The binder covers a stretch of strand on the Hermansky-Pudlak syndrome 5 protein from Entelegynae, along with neighbouring strands and loops that mix basic, polar and hydrophobic side chains. Every structure and outcome here comes from computation, and no affinity has been measured.

Target sequence: MATGGICPPRISYILAELEDVDAVFAPIKTASRVKYTCFDVSRHYVVFGTNAGGVIFLQNDTLSYIKTVTAKEGPVCQVALSPDENVVAFATR

Starting nanobody: QVQLVESGGGLVQAGGSLRLSCAASGFTVSTYNMHWYRQAPGKEREWVAAIRGGDGKIHYADSVKGRFTISRDNAKNTVYLQMNSLKPEDTAVYYCNVISFSGDFEIDNYWGQGTQVTVSA

Predicted complex (target, then binder):
Amino acid sequence: MATGGICPPRISYILAELEDVDAVFAPIKTASRVKYTCFDVSRHYVVFGTNAGGVIFLQNDTLSYIKTVTAKEGPVCQVALSPDENVVAFATR
Amino acid sequence: QVQLVESGGGLVQAGGSLRLSCAASGFTVSTYNMHWYRQAPGKEREWVAAIRGGDGKIHYADSVKGRFTISRDNAKNTVYLQMNSLKPEDTAVYYCNVISFSGDFEIDNYWGQGTQVTVSA
């Protein structure tokens, strides 16, 4: 599986428990368009690290939107789900 | 430009039925995964149903299985949600959604403005 580009030398790594991750409650708008640079696939999820600084979670089976976790630190360049799907790790610029 | 317009909501008594419509423009509904969501006051938006692009495989949330039916009319470029045996807990704003991927590593996420469904006891 090809992953997006190379993380820059100053990398912040963030671990977040999925149960404790705040849902993005921004007002739902009619459209968003973001580029993704990395992704991971697990039993229940497909997750995308985006250049807008968020990690988008979709349900694996339906590709339905679940939530966006905001990486507050900047664009995401790596993402990984733990095997038990309880933790997501992502690297930001 | 992509646009989704929901309609068909309203006030109905428990046990009643409503059919929601999602008229789409700017893309062909039969080639993309189309979804219905709902959001009750004070709750997070919850997924309700999906119809897969291409083969039309259908999925439902457990809370609506057997009562709701998703379908599409490709000639009208419209997705429907037939809601039967409605309960007060089905009261929510219902949203149509498409999320799509391009070959340029883009994710597009589009929502309609929603249509209110109110089910009275």

Numbering runs sequentially along each chain rather than by an antibody scheme. Substitutions are always in the binder, and three-letter names refer to the target unless marked otherwise. The binder's third complementarity-determining region (CDR3) pairs backbone to backbone with the strand from Ser32 to Tyr36. The starting design is the first running best.

## Variant 1

Problem: Alanine 50 to tryptophan alters a CDR2 residue that grazes Thr62. In CDR3, glutamate 106 to histidine replaces salt bridges to Arg33 and Lys35, and isoleucine 107 to tryptophan replaces packing against Tyr36, Phe48 and Ile56. Is the predicted effect on affinity positive, negative or null?

Solution: Strongly negative, with no reliable pose. Lost charge pairing and crowding by the tryptophans are both plausible causes.

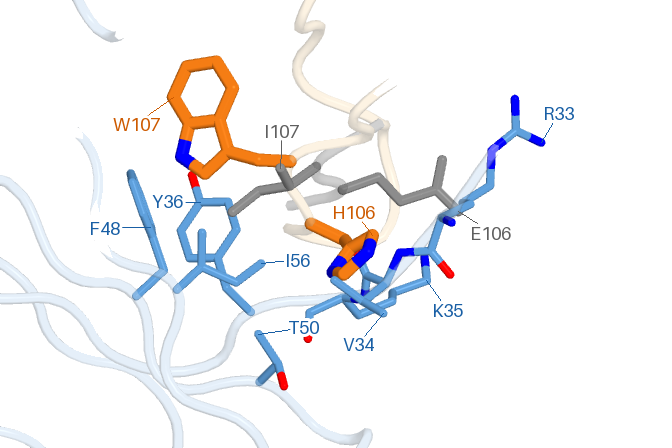
Isoleucine 107 to tryptophan and glutamate 106 to histidine, overlaid on the earlier pose near Arg33, Lys35 and Phe48, with old side chains gray, new ones orange and target residues blue. These views use one predicted model apiece and draw its polar contacts as dashes; the text counts only contacts that most of the models share.

## Variant 2

Problem: Four CDR3 residues change: phenylalanine 101 to alanine, phenylalanine 105 to isoleucine, aspartate 108 to glutamate and tyrosine 110 to arginine. The originals contact, respectively, Phe48 and Leu58, Tyr36, Arg33, and Ala31. Is this likely to harm binding?

Solution: Yes, likely very harmful. The model cannot place the binder confidently, perhaps because so much aromatic packing disappears at once.

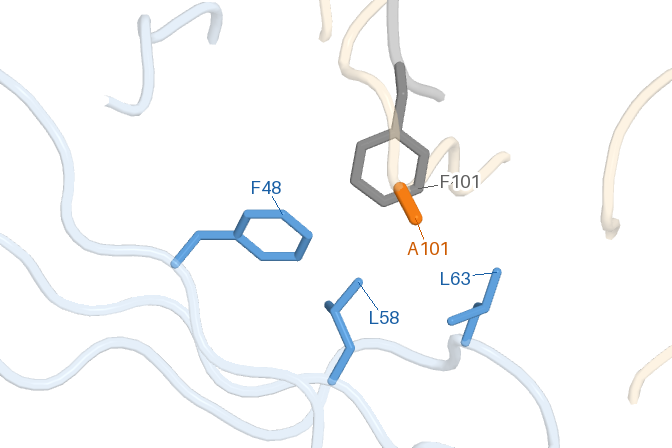
Phenylalanine 101 to alanine, overlaid on the earlier pose near Phe48 and Leu58.

## Variant 3

Problem: Threonine 31 to serine alters a CDR1 residue with no lasting contact. Glutamate 106 to aspartate shortens the acid pairing with Arg33 and Lys35. Asparagine 109 to isoleucine changes a residue whose backbone bonds to Ser32. Is this variant worth pursuing?

Solution: Yes, it is predicted to bind better and becomes the running best. The aspartate keeps only the Lys35 salt bridge, while the isoleucine retains the backbone bond and adds packing against Tyr65. That hydrophobic contact may explain the gain, though it is not tested alone.

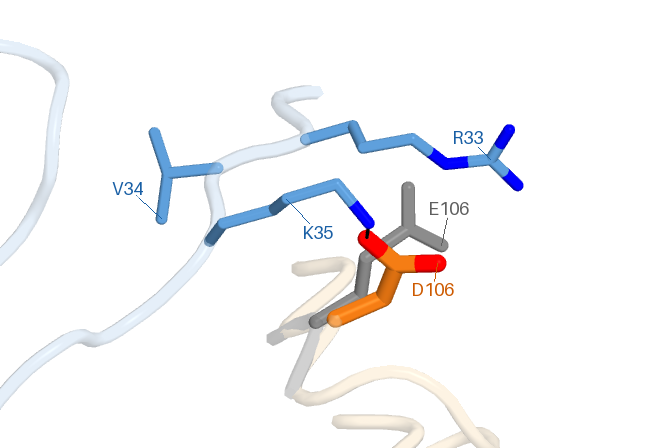
Glutamate 106 to aspartate, beside Arg33 and Lys35.

## Variant 4

Problem: Histidine 59 to asparagine changes a CDR2 contact with Thr62, and aspartate 104 to glutamate lengthens an acid paired with Lys35. Isoleucine 107 to valine and tyrosine 110 to serine shrink the side chains against Phe48 and Ala31. How would this fare against the running best?

Solution: Likely far worse. No dependable complex emerges, possibly because the smaller side chains leave gaps.

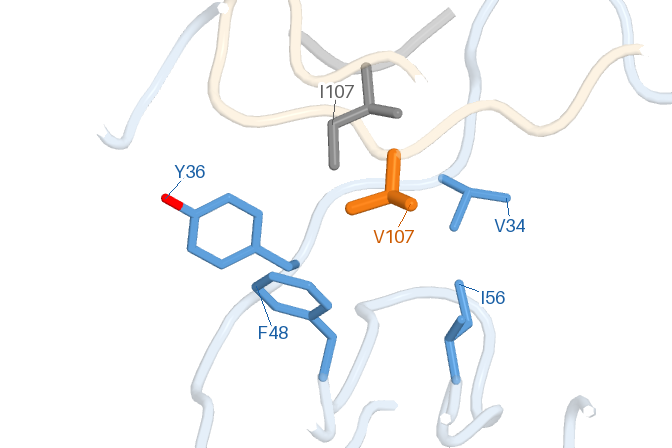
Isoleucine 107 to valine, near Tyr36, Phe48 and Ile56.

## Variant 5

Problem: Phenylalanine 101 to methionine and tyrosine 110 to tryptophan alter packing on Phe48 and Ala31. Aspartate 104 to glutamate and aspartate 106 to arginine alter the partners of Lys35. In which direction does predicted binding move?

Solution: Sharply downward, and the pose is uncertain. An arginine facing Arg33 and Lys35 could turn attraction into repulsion.

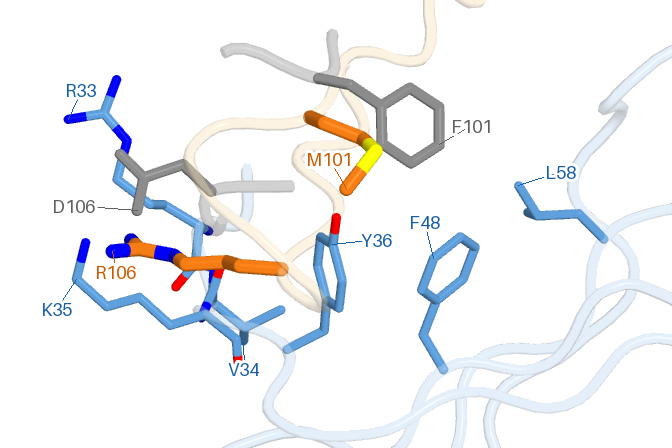
Phenylalanine 101 to methionine and aspartate 106 to arginine, overlaid on the earlier pose near Phe48, Arg33 and Lys35.

## Variant 6

Problem: Histidine 59 to arginine changes the contact with Thr62, aspartate 104 to asparagine neutralises a partner of Lys35, and isoleucine 107 to tryptophan enlarges the residue against Phe48. Is binding expected to be tighter than in the running best?

Solution: No, predicted binding is much weaker, without a settled pose. Asparagine cannot form a salt bridge, and tryptophan may not fit the hydrophobic patch.

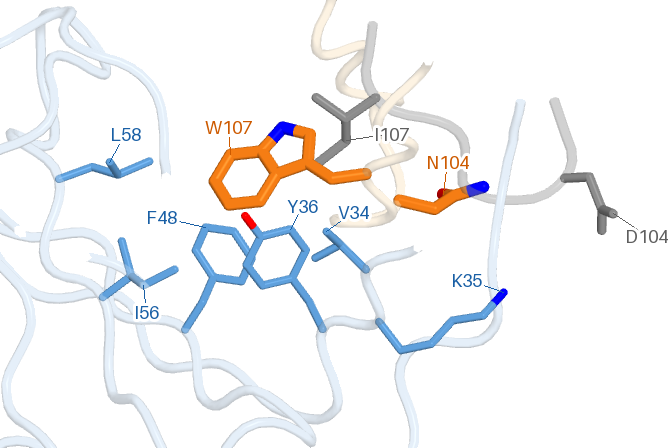
Isoleucine 107 to tryptophan and aspartate 104 to asparagine, near Phe48 and Lys35.

## Variant 7

Problem: Histidine 35 to arginine changes a CDR1 residue resting on Thr62 and Ser64. It comes with aspartate 104 to glutamate, phenylalanine 105 to valine and isoleucine 107 to valine, which contact Lys35, Tyr36 and Phe48 in turn. Is the predicted effect positive, negative or null?

Solution: Strongly negative. The binder finds no convincing placement, and thinner packing around Tyr36 may contribute.

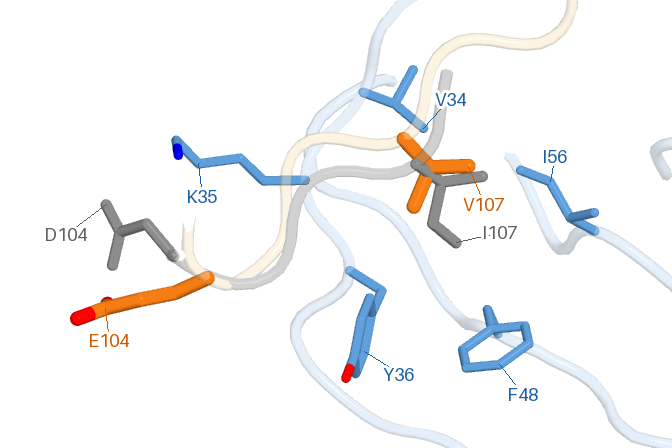
Isoleucine 107 to valine and aspartate 104 to glutamate, overlaid on the earlier pose near Phe48 and Lys35.

## Variant 8

Problem: The only substitution is phenylalanine 105 to arginine. The phenylalanine lies against Tyr36 and shares a backbone hydrogen bond with it. Is this likely to harm binding?

Solution: Yes, likely very harmful, leaving no trustworthy pose. In this sequence, trading an aromatic ring for a positive charge near Lys35 appears costly.

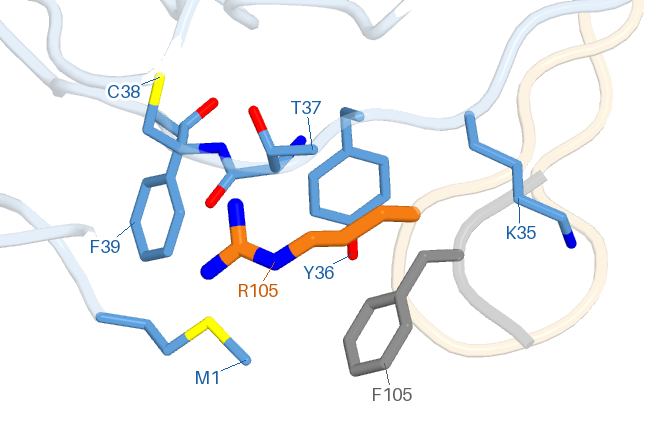
Phenylalanine 105 to arginine, overlaid on the earlier pose near Lys35 and Tyr36.

## Variant 9

Problem: Phenylalanine 105 to proline, isoleucine 107 to valine and aspartate 108 to tyrosine change residues that pair with Tyr36, Val34 and Arg33, respectively. Is this variant worth pursuing?

Solution: No, it is predicted to bind far worse, with its placement unresolved. Proline has no backbone amide hydrogen and may disrupt the strand pairing.

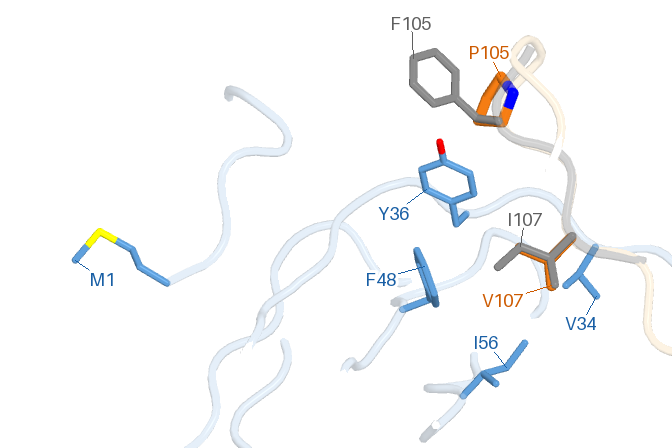
Isoleucine 107 to valine and phenylalanine 105 to proline, near Val34, Tyr36 and Phe48.

## Variant 10

Problem: Isoleucine 107 to tyrosine alters packing on Phe48, aspartate 108 to glycine removes a salt bridge to Arg33, and tyrosine 110 to leucine alters the contact with Ala31. How would this fare against the running best?

Solution: Likely far worse, with no credible pose. Glycine may loosen the strand while tyrosine crowds the patch beside it.

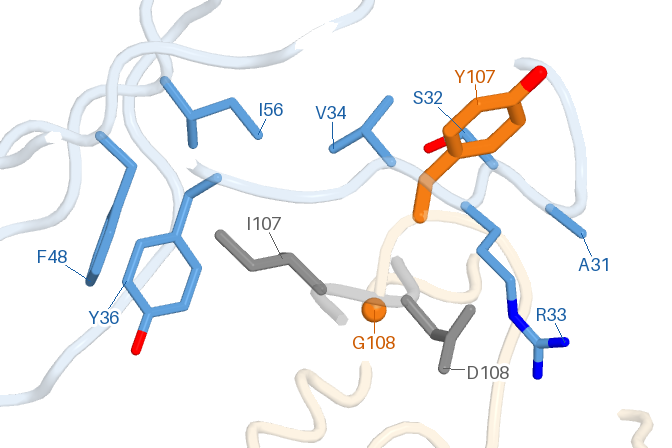
Isoleucine 107 to tyrosine and aspartate 108 to glycine, overlaid on the earlier pose near Phe48 and Arg33.

## Variant 11

Problem: Aspartate 55 to asparagine and isoleucine 58 to threonine alter CDR2 residues without stable contacts. Aspartate 106 to glutamate and isoleucine 109 to asparagine restore the starting residues, at positions now touching Lys35 and Tyr65. In which direction does predicted binding move?

Solution: Sharply downward, and the binder cannot be placed reliably. This fits a benefit from the residues being reverted, although the CDR2 changes could also matter.

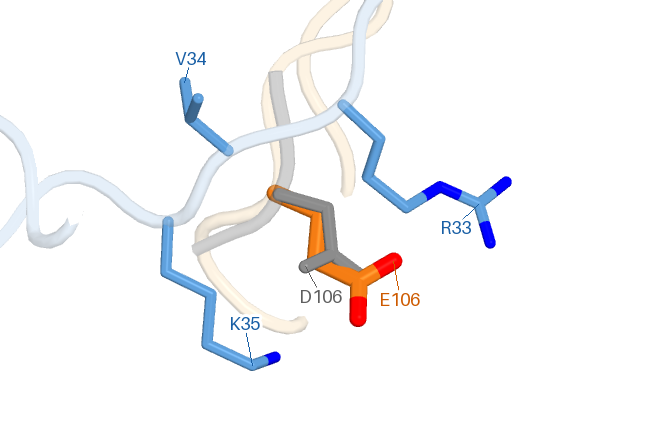
Aspartate 106 to glutamate, overlaid on the earlier pose near Arg33 and Lys35.

## Variant 12

Problem: Glycine 103 to aspartate changes a CDR3 residue that makes no consistent contact. Is binding expected to be tighter than in the running best?

Solution: Yes, predicted binding is tighter, and this becomes the running best. The aspartate has no regular partner either, so contacts do not explain the gain. It might stiffen the loop or favor the basic surface from a distance.

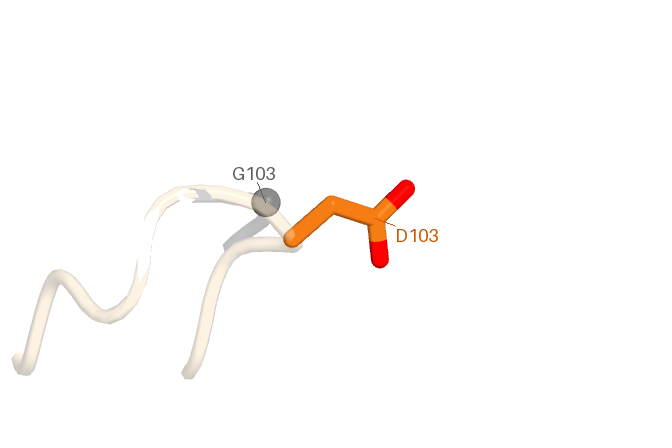
Glycine 103 to aspartate, with no target residue close enough to draw.

## Variant 13

Problem: Isoleucine 109 to tryptophan enlarges a residue that rests on Tyr65 and bonds through its backbone to Ser32. Is the predicted effect positive, negative or null?

Solution: Strongly negative, with no clear pose. Since nothing else changes, the space beside Tyr65 probably cannot take so large a ring.

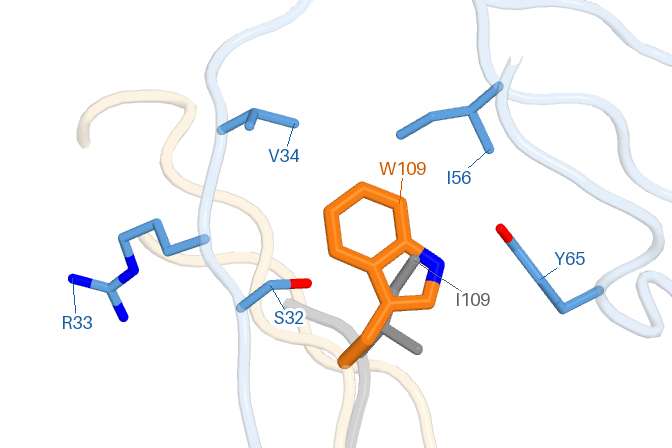
Isoleucine 109 to tryptophan, overlaid on the earlier pose near Ser32 and Tyr65.

## Variant 14

Problem: Arginine 52 to isoleucine and glycine 53 to alanine alter CDR2 residues with no persistent contacts. Phenylalanine 105 to arginine replaces the ring on Tyr36, and aspartate 108 to tyrosine removes a salt bridge to Arg33. Is this likely to harm binding?

Solution: No, it is likely beneficial, and this becomes the running best. The arginine keeps the backbone pairing, adds a hydrogen bond to the Tyr36 backbone, and packs against Tyr36 and Lys35 despite the lysine's like charge. The tyrosine lies against Arg33, which now forms a salt bridge with binder Asp106.

Binder Ile52 brushes Thr62, and binder Asn33 and Ala50 gain contacts there as binder Trp47 loses its own. Binder Phe101 leaves Leu58. The same arginine fares badly in variant 8, so its effect evidently depends on the surrounding sequence, and no single substitution can take the credit.

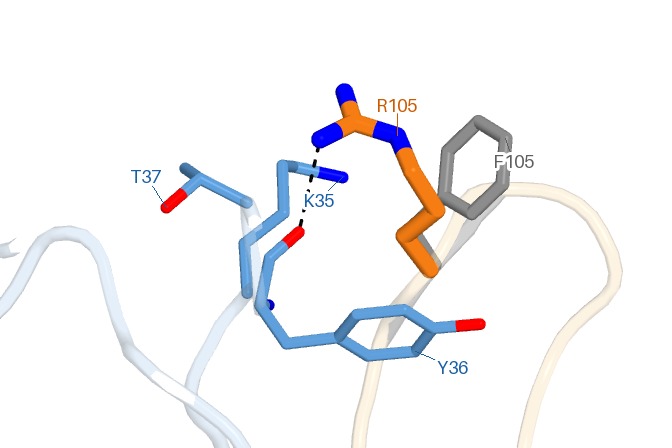
Phenylalanine 105 to arginine, beside Lys35 and Tyr36.

## Variant 15

Problem: Aspartate 104 to serine removes a salt bridge to Lys35, isoleucine 107 to proline changes a residue backbone-bonded to Val34, and tyrosine 108 to aspartate replaces the ring on Arg33. Is this variant worth pursuing?

Solution: No, it is predicted to bind far worse and yields no firm pose. Proline in the middle of the paired strand is a likely cause.

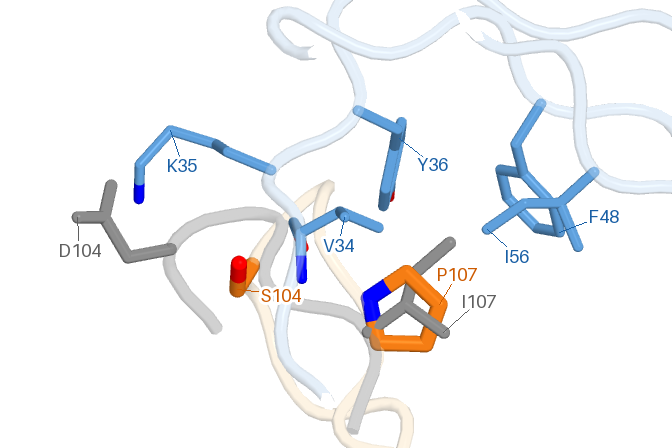
Isoleucine 107 to proline and aspartate 104 to serine, overlaid on the earlier pose near Val34 and Lys35.

## Variant 16

Problem: Isoleucine 58 to threonine alters a residue without steady contacts, arginine 105 to glycine removes the side chain against Lys35 and Tyr36, and tyrosine 108 to aspartate restores an acid beside Arg33. How would this fare against the running best?

Solution: Likely worse. The glycine keeps the backbone pairing, the aspartate regains its salt bridge, and some packing returns on Arg33, Ile56 and Leu58. However, the arginine's side-chain contacts vanish and binder Asp104 loses its salt bridge to Lys35, which may outweigh those gains.

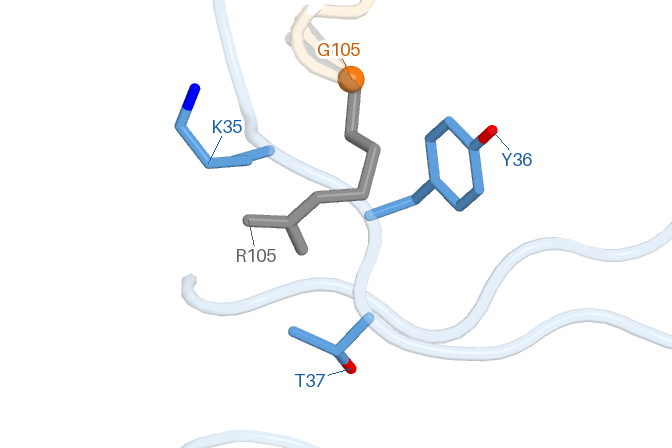
Arginine 105 to glycine, beside Lys35 and Tyr36.

## Variant 17

Problem: Aspartate 104 to glutamate, arginine 105 to valine and tyrosine 110 to leucine alter contacts with Lys35, Tyr36 and Ala31, respectively. In which direction does predicted binding move?

Solution: Sharply downward, with no assured pose. Valine cannot reproduce the arginine's side-chain hydrogen bond, and the longer acid may sit poorly against Lys35.

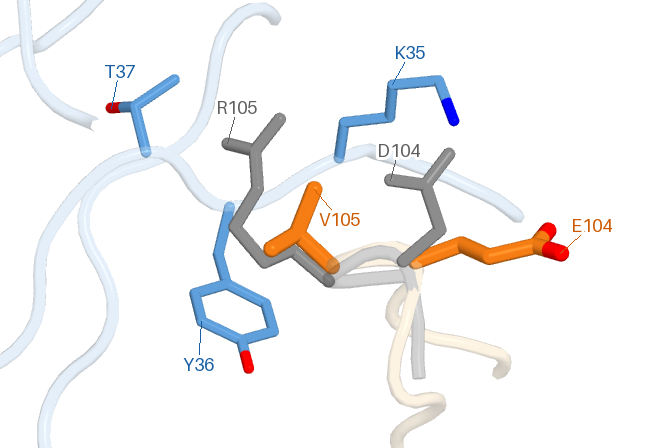
Arginine 105 to valine and aspartate 104 to glutamate, overlaid on the earlier pose near Lys35 and Tyr36.

## What the target wants

The best design is variant 14, which also carries the substitutions of variants 3 and 12. Its modelled interface is confident, and it is predicted to bind far better than the start.

Final sequence: QVQLVESGGGLVQAGGSLRLSCAASGFTVSSYNMHWYRQAPGKEREWVAAIIAGDGKIHYADSVKGRFTISRDNAKNTVYLQMNSLKPEDTAVYYCNVISFSDDRDIYIYWGQGTQVTVSA

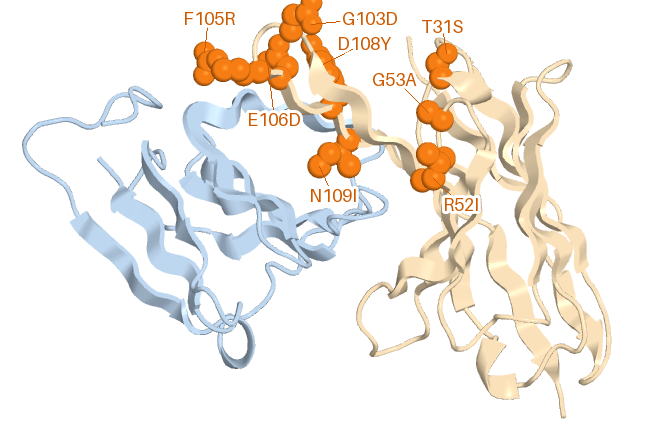
The final complex, with the target pale blue, the binder pale orange and side chains that differ from the start as orange spheres.

The predictions favor a continuous CDR3 strand, with binder positions 105, 107, 109 and 111 bonded to the backbones of Tyr36, Val34, Ser32 and Thr30. Along it, they favor aspartates at 104 and 106 for Lys35 and Arg33, isoleucine at 107 for Tyr36 and Phe48, and isoleucine at 109 for Tyr65. Binder Phe101 covers Phe48 and binder Tyr110 covers Ala31, while CDR1, CDR2 and framework residues hold the loop from Thr62 to Tyr65.

Aspartate at binder position 103 helps without a steady contact, and arginine at 105 with tyrosine at 108 is supported only in the final combination. The predictions argue against tryptophan at 109 and against proline or glycine within the paired strand. Every variant altering 104, 107 or 110 also fares far worse, though these positions, like the prolines and glycines, are only tested alongside other substitutions.